The target is the flagellar protein FlgN from Verrucomicrobiota, possibly a single domain of it.

Target sequence: MTEQPAQPNLEQLAGELRAHLDLCNNILATVQHEHQQLKGGDVKDLKTLFQHRNGTLEQLTVAQQKMFSHKAAWMQLTPAEREAHPEIADLIRKNLDLIMKIVLLDRENEKLLLQNKLVPSSHLPPAGRQNPSLVAQRYQANH

Starting binder: MSEERRRRRRRLRRIVREVLEEEGNEEEIAAVEANEDDEEGEPVEEFLGFPILMMVLKRRFSLL

Predicted structure:
Amino acid sequence: MTEQPAQPNLEQLAGELRAHLDLCNNILATVQHEHQQLKGGDVKDLKTLFQHRNGTLEQLTVAQQKMFSHKAAWMQLTPAEREAHPEIADLIRKNLDLIMKIVLLDRENEKLLLQNKLVPSSHLPPAGRQNPSLVAQRYQANH
Amino acid sequence: MSEERRRRRRRLRRIVREVLEEEGNEEEIAAVEANEDDEEGEPVEEFLGFPILMMVLKRRFSLL
Repeated sequence: MTEQPAQPNLEQLAGELRAHLDLCNNILATVQHEHQQLKGGDVKDLKTLFQHRNGTLEQLTVAQQKMFSHKAAWMQLTPAEREAHPEIADLIRKNLDLIMKIVLLDRENEKLLLQNKLVPSSHLPPAGRQNPSLVAQRYQANH
Repeated sequence: MSEERRRRRRRLRRIVREVLEEEGNEEEIAAVEANEDDEEGEPVEEFLGFPILMMVLKRRFSLL
């Protein structure tokens, strides 16, 4: 028996981690865009602001299913064996760094969303702009 | 390097736990708590952060 060849499952895991990383970069850009809209007070159509996430969620579901189908090979390695594949550890680290940035920024977006939903209707954009009555309806319902 | 990695893992674990508690996912919370090891802990904790992204992205619709 020859020495164990390169691990095909680890190469596939690395590829799936790169694909997931690309999605994370796109998601961060999306959440950054949402942040800028919310900071500017542009809340005319909140559902439209967040609805583009649906396609991204589907892509993310597939990418994570593929990635997790190969993670067992990574988790069965000893620490010394994992050190032989620093590219995988680096990809995991990069993904987690982006995930943390996305989560923290999305929490800031939540704060801004709640602030905008609590603004009295007299402070909403003039009636000729999108959906000021929808926000006012939600505010009045909480009384 | 090791200190920065340890600090990053503690922050990630805290965020993962907070999201899982908000979702009421008791089994995964127990898994996070069971893996409170040293800084060179199990790689399972690192992969727990990946599902959090889905949970976070879905939440905005519940506020509308």

Every structure and outcome here is computed, with effects inferred by comparing predicted interfaces rather than by measurement.

## Mutant 1: positions 57, 59 and 60

With L57Q+R59N+R60I, binding is expected to fall sharply relative to the reference, the best design so far and the parent of each mutant. In the starting binder, Leu57 lies against target Ile27 and Leu57, Arg59 pairs with target Glu110, and Arg60 with target Asp106 and Glu110. The mutant cannot be placed reliably, plausibly because it gives up both a hydrophobic contact and the charges that complement this acidic patch.

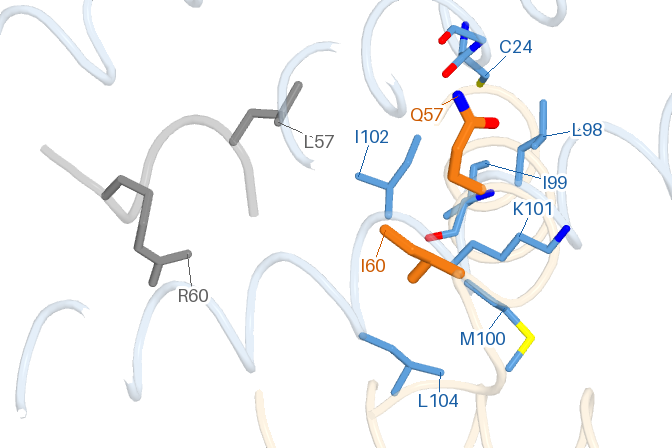
L57Q and R60I overlaid on the earlier pose, with target Ile99, Met100 and Ile102; old side chains are gray, new ones orange and target residues blue. Each close-up shows one of several predicted models, with close polar atoms joined by dashes; a bond that most other predictions lack is treated as absent in the text.

## Mutant 2: positions 8, 11, 15 and 46

R8E+R11F+I15S+E46Q may render the binder less potent than the reference. In the binder's first helix, Glu8 cannot keep arginine's salt bridge to target Asp97, and Phe11 loses target Met100. Ile15 covered target Met100, Val103 and Leu104, whereas little Ser15 reaches only Leu104. Gln46 merely grazes the target and the binder moves, suggesting a loosened grip.

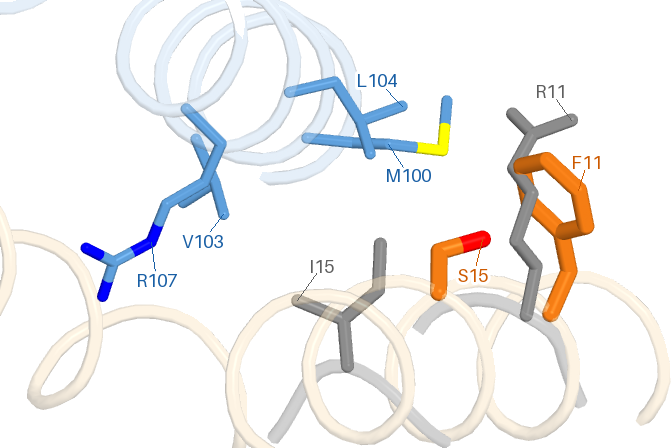
I15S and R11F with target Met100, Val103 and Leu104.

## Mutant 3: positions 50, 61 and 63

F50M+F61L+L63Q is predicted to make a poorer binder than the reference. Binder Phe50 fills a pocket lined by target Leu17, His20, Met67, Phe68, Asn95, Leu96 and Ile99. Methionine keeps only Met67 and Phe68, perhaps because a flexible chain cannot replace a broad ring. The binder also shifts, with Leu61 moving to target Arg53 and Gln63 to target His123.

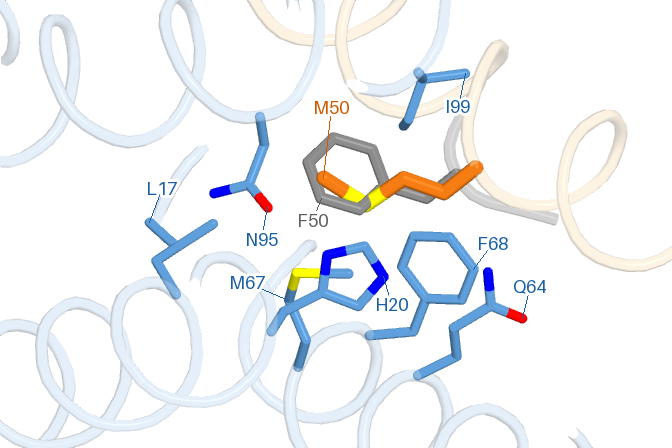
F50M with target Leu17, His20, Met67 and Phe68.

## Mutant 4: positions 47, 51 and 61

With F47W+P51Q+F61Q, binding is expected to increase greatly, and this mutant becomes the reference. Binder Trp47 keeps phenylalanine's contacts with target Phe68, Lys71 and Trp74, and its larger ring adds Met67 and Met75. Gln51 still touches target Phe68 while removing a proline, which generally strains a helix. Gln61 trades aromatic packing for a hydrogen bond to target Asn54. Any of the three could contribute.

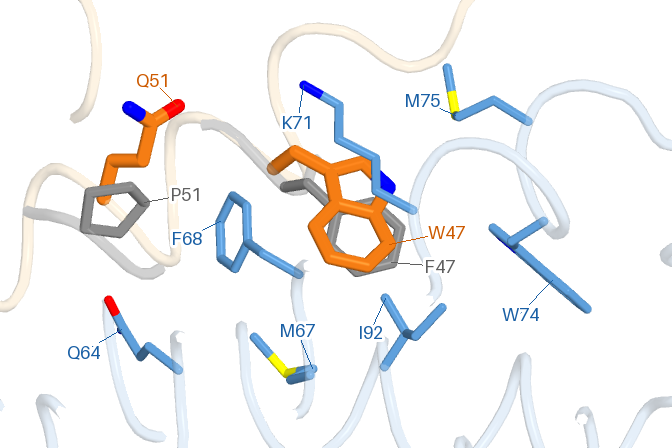
F47W and P51Q with target Met67, Phe68, Trp74 and Met75.

## Mutant 5: positions 18, 22, 57 and 63

E18Y+E22D+L57D+L63V may lower the binder's potency relative to the reference. Binder Tyr18 touches target Arg107 without the former salt bridge; Asp22 keeps its own bridge but sits near the like charge of target Glu110. Asp57 loses target Ile27 and puts a charge against target Leu57, probably an unfavorable setting. The shorter Val63 only brushes target Leu113.

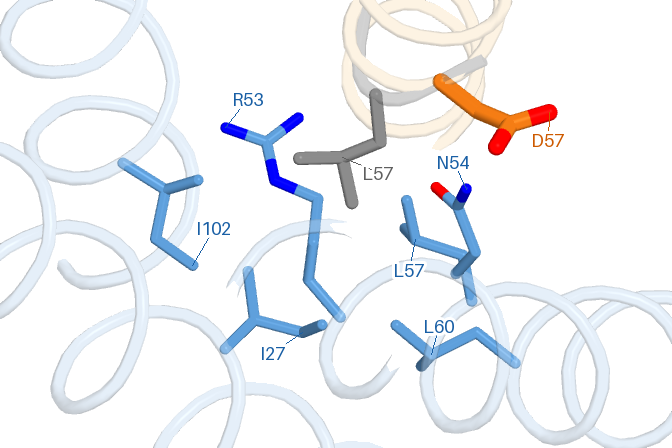
L57D with target Ile27, Arg53 and Leu57.

## Mutant 6: positions 8, 54, 61 and 63

R8H+M54L+Q61R+L63D is predicted to bind about as well as the reference, which is kept. Binder His8 replaces a salt bridge with hydrogen bonds to target Arg93 and Asp97, while Leu54 loses target Thr61. Arg61 exchanges its hydrogen bond for a bridge to target Asp106, though near positive Arg53. Asp63 swaps hydrophobic contacts for a backbone hydrogen bond to target Lys117. Gains and losses may cancel.

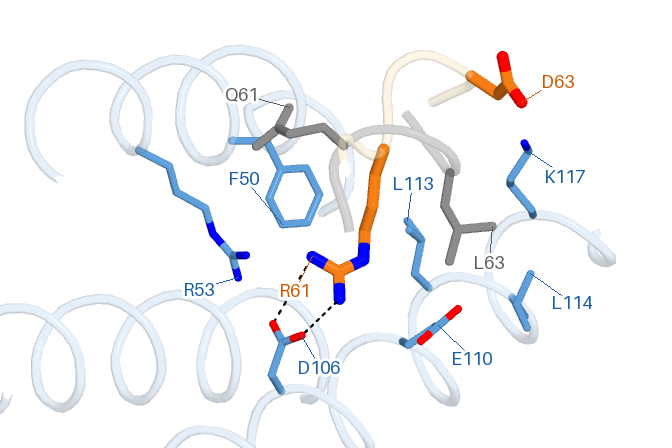
Q61R and L63D with target Arg53, Asp106 and Lys117.

## Mutant 7: positions 11, 42 and 51

With R11M+E42D+Q51R, binding is expected to stay roughly level, and the reference stands. Each new side chain keeps its predecessor's partner: binder Met11 touches target Met100, Asp42 target Met75, and Arg51 target Phe68. These contacts seem to tolerate varied chemistry.

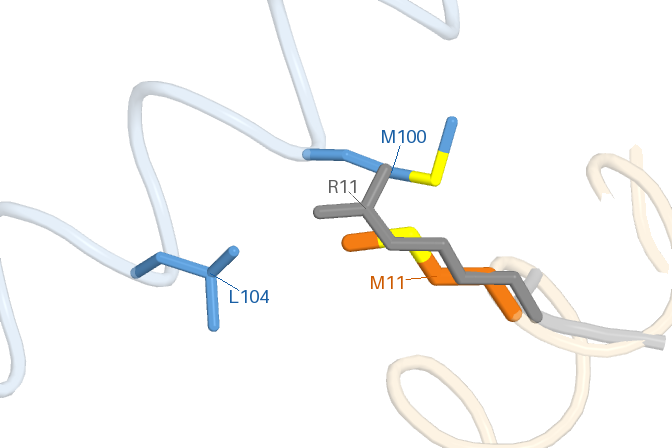
R11M with target Met100 and Leu104.

## Mutant 8: positions 42, 50 and 53

E42K+F50Y+L53F may leave the binder less potent than the reference. Binder Lys42 still touches target Met75. Tyr50 hydrogen-bonds to the backbone of target Ile92 but loses Leu17, while Phe53 extends leucine's reach to target His20, Cys24 and Ile27. The contacts do not readily explain the decline, although two enlarged side chains may crowd the groove.

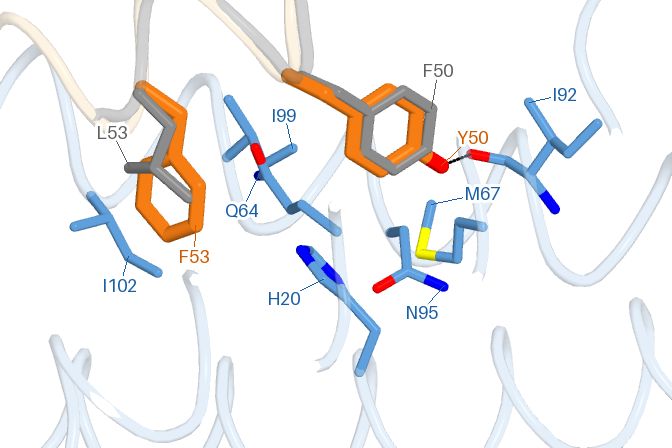
F50Y and L53F with target His20, Ile92, Ile99 and Ile102.

## Mutant 9: positions 18, 19, 22 and 50

E18Q+V19F+E22Q+F50Q is predicted to make a much poorer binder than the reference. No dependable binding arrangement emerges. Binder Glu18 and Glu22 both paired with target Arg107, and neutral glutamines cannot form those salt bridges. Gln50 offers a polar amide to a largely hydrophobic pocket, and Phe19 adds bulk where valine only skimmed target Val103. Several penalties probably combine.

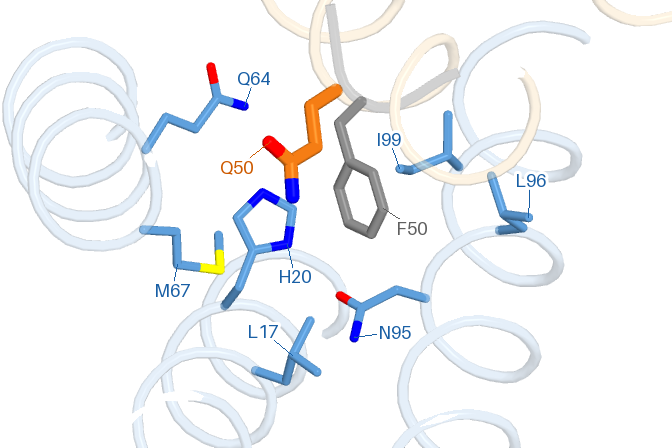
F50Q with target Leu17, Met67, Leu96 and Ile99.

## Mutant 10: positions 52, 53 and 54

With I52S+L53R+M54F, binding is expected to drop steeply from the reference, and the binder's placement becomes uncertain. Binder Leu53 sat among target Leu60, Ile99 and Ile102, where arginine's charge would be costly to bury. Phe54 is stiffer than the methionine that lay along target Leu60, Thr61 and Gln64. Ile52 hardly met the target, so its replacement is a less obvious cause.

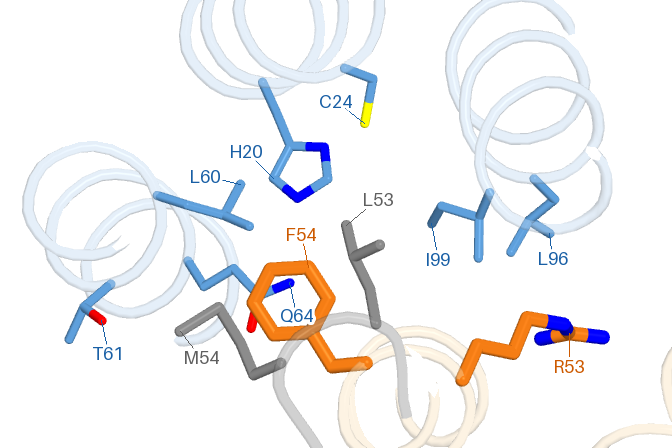
M54F and L53R overlaid on the earlier pose, with target Leu60, Thr61, Gln64 and Ile99.

## Mutant 11: positions 8, 46 and 47

R8L+E46P+W47F may render the binder far less potent than the reference. Binder Leu8 loses target Arg93 and Asp97, Pro46 loses target Leu96, and Phe47 gives up target Trp74 while reaching Leu13. The binder shifts, and its Arg11 and Ile15 leave target Met100. Phenylalanine occupied position 47 at the start, so helix distortion by proline is an attractive, though untested, explanation.

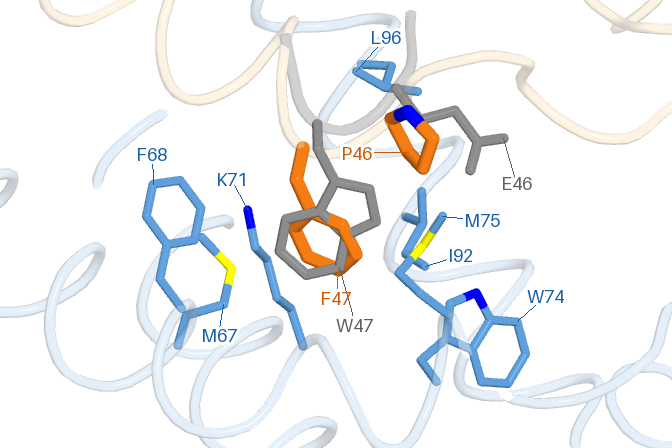
W47F and E46P with target Phe68, Trp74, Ile92 and Leu96.

## Mutant 12: positions 15, 42, 61 and 63

I15Y+E42M+Q61L+L63D is predicted to bind much more weakly than the reference. Binder Tyr15 loses target Val103, Met42 leaves target Met75, and Leu61 cannot hydrogen-bond to target Asn54. Asp63 hardly reaches the repositioned target. Since L63D also appeared in the level mutant 6, suspicion falls more on the others, including a bulky tyrosine that may displace the first helix.

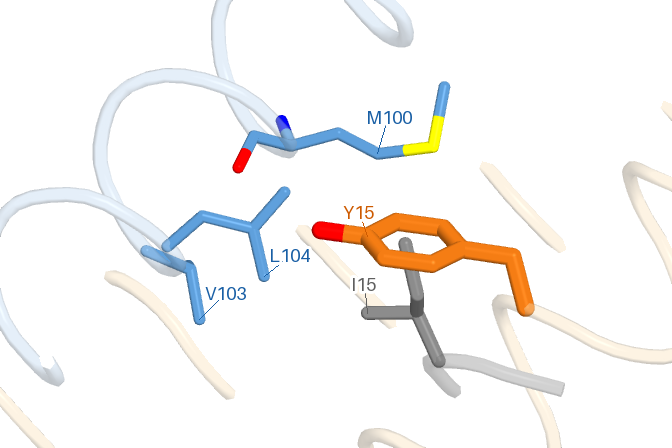
I15Y with target Met100, Val103 and Leu104.

## Mutant 13: positions 15, 49, 50 and 53

With I15K+G49W+F50V+L53E, binding is expected to decrease drastically relative to the reference, and no credible complex is found. Binder Lys15 and Glu53 bring charges to hydrophobic target surfaces, around Val103 and Ile99 respectively. Val50 is probably too small for the phenylalanine pocket, while Trp49 needs room where glycine lay close to target Leu96 and Ile99.

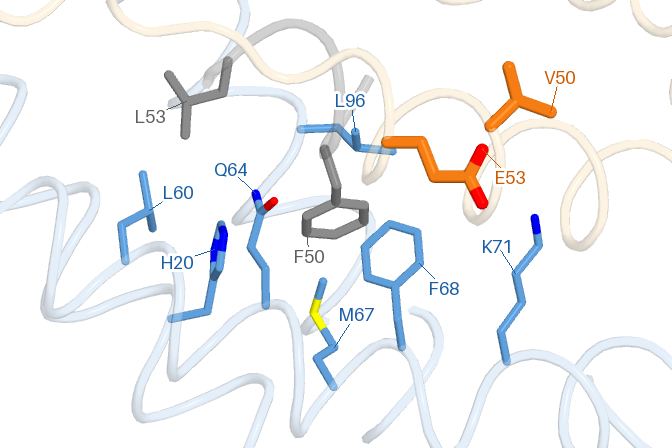
F50V and L53E overlaid on the earlier pose, with target His20, Leu60, Met67 and Leu96.

## Mutant 14: positions 5, 18, 46 and 63

R5P+E18H+E46W+L63F may make the binder less potent than the reference. Binder Trp46 retains target Ile92 and Leu96, and Phe63 spreads over target Phe50, Leu113, Val119 and Pro120. However, His18 loses the salt bridge to target Arg107, and Pro5, which has no lasting target contact, may disturb the first helix. The extra packing apparently does not compensate.

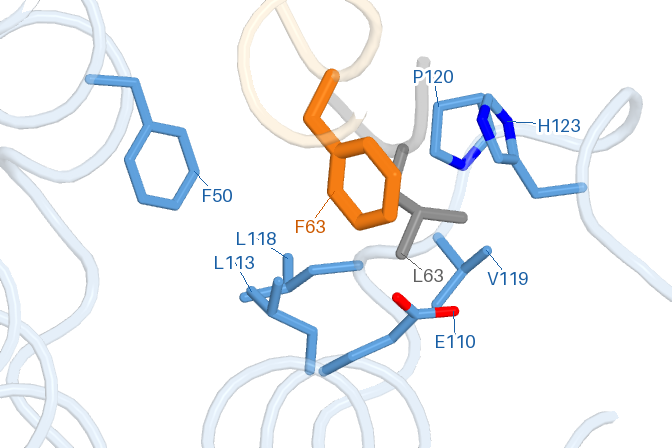
L63F with target Phe50, Leu113, Val119 and Pro120.

## Mutant 15: positions 47, 51, 61 and 64

W47H+Q51W+Q61N+L64Q is predicted to make a better binder, and becomes the reference. Binder His47 keeps only target Met75, and Trp51 makes no lasting target contact. Asn61 trades its hydrogen bond for contact with target Phe50, which Gln64 also touches, having lost Leu113. Elsewhere, binder Glu39 gains target Pro79 and Lys58 gains target Leu57. Because the substituted residues mostly lose contacts, the interface offers no clear explanation for the gain.

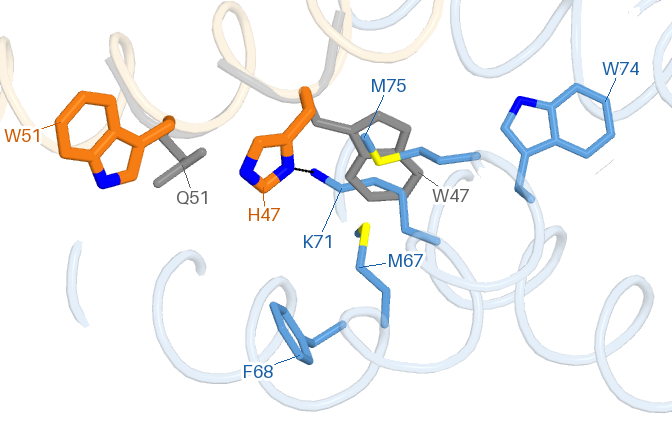
W47H and Q51W with target Phe68, Trp74 and Met75.

## Mutant 16: positions 12, 39, 53 and 57

With L12F+E39V+L53I+L57I, binding is expected to fall far below the reference, with no trustworthy placement. Binder Leu12 touched target Leu96 and Met100, Glu39 target Pro79 and Arg82, Leu53 target Ile99 and Ile102, and Leu57 target Ile27. The leucine replacements remain hydrophobic, so shape may matter: phenylalanine is larger, and isoleucine branches nearer the backbone. Like isoleucine, Val39 also favors helices less than the residue it replaces.

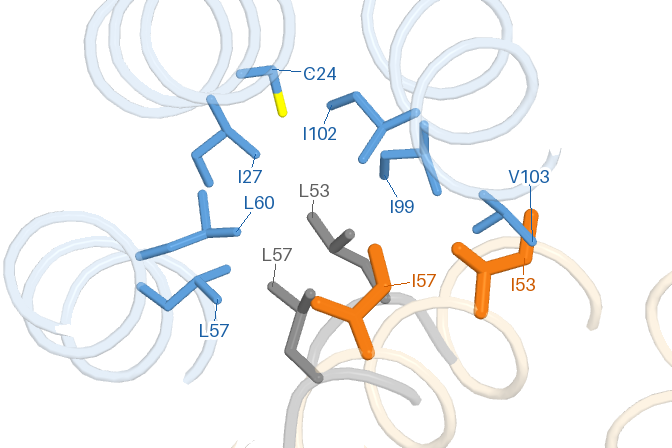
L57I and L53I with target Ile27, Leu57, Ile99 and Ile102.

## Mutant 17: positions 8, 12, 43 and 50

R8L+L12I+P43T+F50W may render the binder much less potent than the reference. Binder Leu8 moves from target Arg93 to Leu96, Ile12 keeps leucine's partners, and Thr43 loses target Arg82. Trp50 reaches target Phe68 and Lys71 but loses Leu96 and the backbone hydrogen bond to Gln64. The larger ring may sit poorly in the pocket.

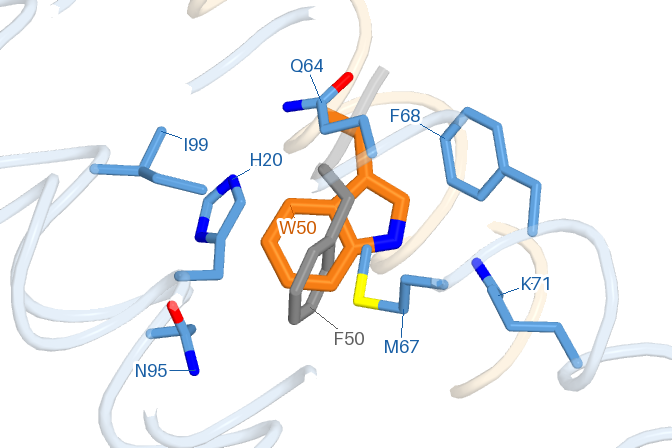
F50W with target His20, Gln64, Phe68 and Lys71.

## Mutant 18: positions 47, 57 and 61

H47W+L57F+N61Q is predicted to make a poorer binder than the reference. Binder Trp47 recovers its broad contacts, and Gln61 its hydrogen bond to target Asn54. Phe57 keeps target Ile27 and touches Arg53 and Thr56, but loses target Leu57 and the backbone hydrogen bond to Arg53. Phenylalanine may fit badly, although the two reversions could equally undo the gain of mutant 15.

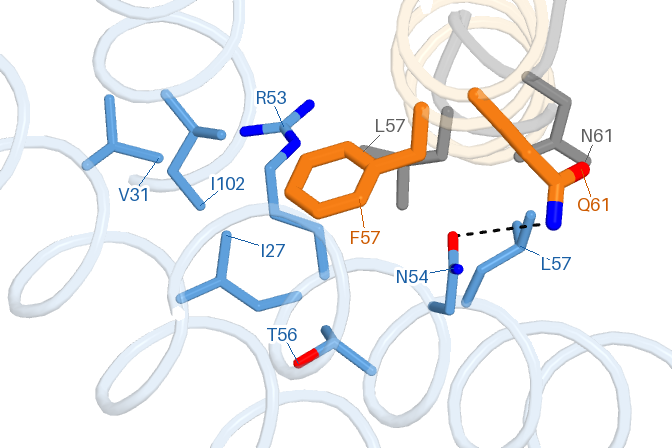
L57F and N61Q with target Ile27, Arg53, Asn54 and Leu57.

## Mutant 19: positions 18, 40, 46 and 50

With E18V+E40W+E46A+F50P, binding is expected to decrease greatly relative to the reference. Binder Val18 cannot form the salt bridge to target Arg107, Trp40 leaves target Pro79, and Ala46 exchanges target Ile92 and Leu96 for Lys71. Pro50 retains only target Gln64 and Ile99, and the binder shifts. An underfilled pocket and a disrupted helix are both likely costs.

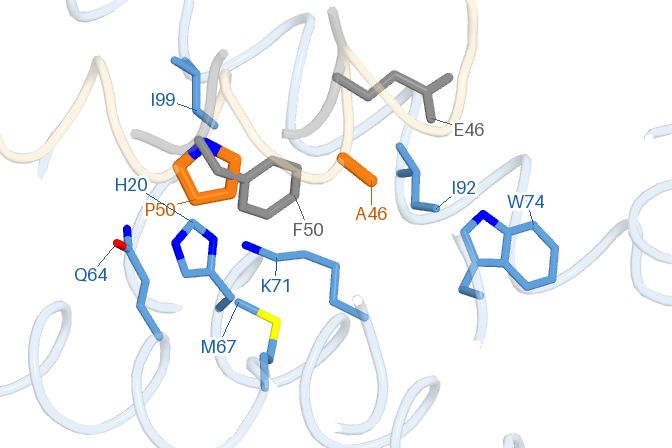
F50P and E46A with target Gln64, Lys71, Ile92 and Ile99.

## What FlgN asks of a binder

The best design is mutant 15, which carries F47H+P51W+F61N+L64Q relative to the start and is predicted to bind far better, with a confidently modelled interface.

Final binder: MSEERRRRRRRLRRIVREVLEEEGNEEEIAAVEANEDDEEGEPVEEHLGFWILMMVLKRRNSLQ

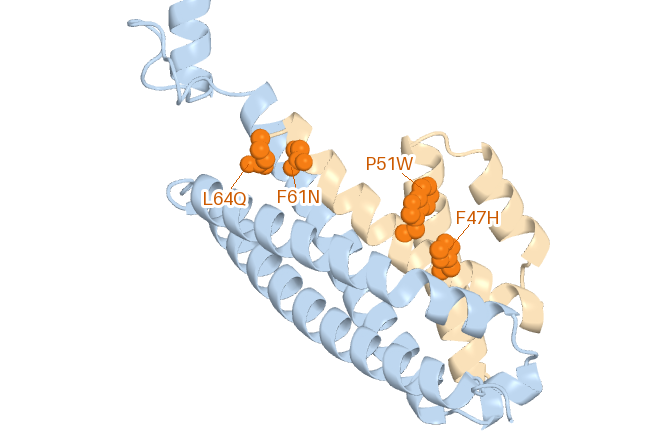
The final complex, with target pale blue, binder pale orange and side chains that differ from the start as orange spheres.

Substitutions always came in groups, so individual preferences remain inferences. The predictions favor a hydrophobic stripe on the binder's third helix: Phe50 in the pocket around target Leu17, Met67 and Leu96, Leu53 against target Ile99 and Ile102, and Leu57 against target Ile27. Every mutant altering one of these fared worse, even with hydrophobic replacements. Neighboring position 54 appears to accept methionine or leucine. On the first helix, Leu12 and Ile15 supply aliphatic cover for the target surface around Met100.

Around this core, the predictions favor complementary charges: binder Glu18 and Glu22 facing target Arg107, and binder Arg59 and Arg60 facing the acidic patch at target Asp106 and Glu110. Both improved designs have an aromatic ring at binder position 47 and a polar amide at 61, while positions 11, 42 and 51 seem permissive. They argue against putting charge in the hydrophobic stripe, resizing its side chains, introducing helical prolines, or adding bulk simply to touch more of the target.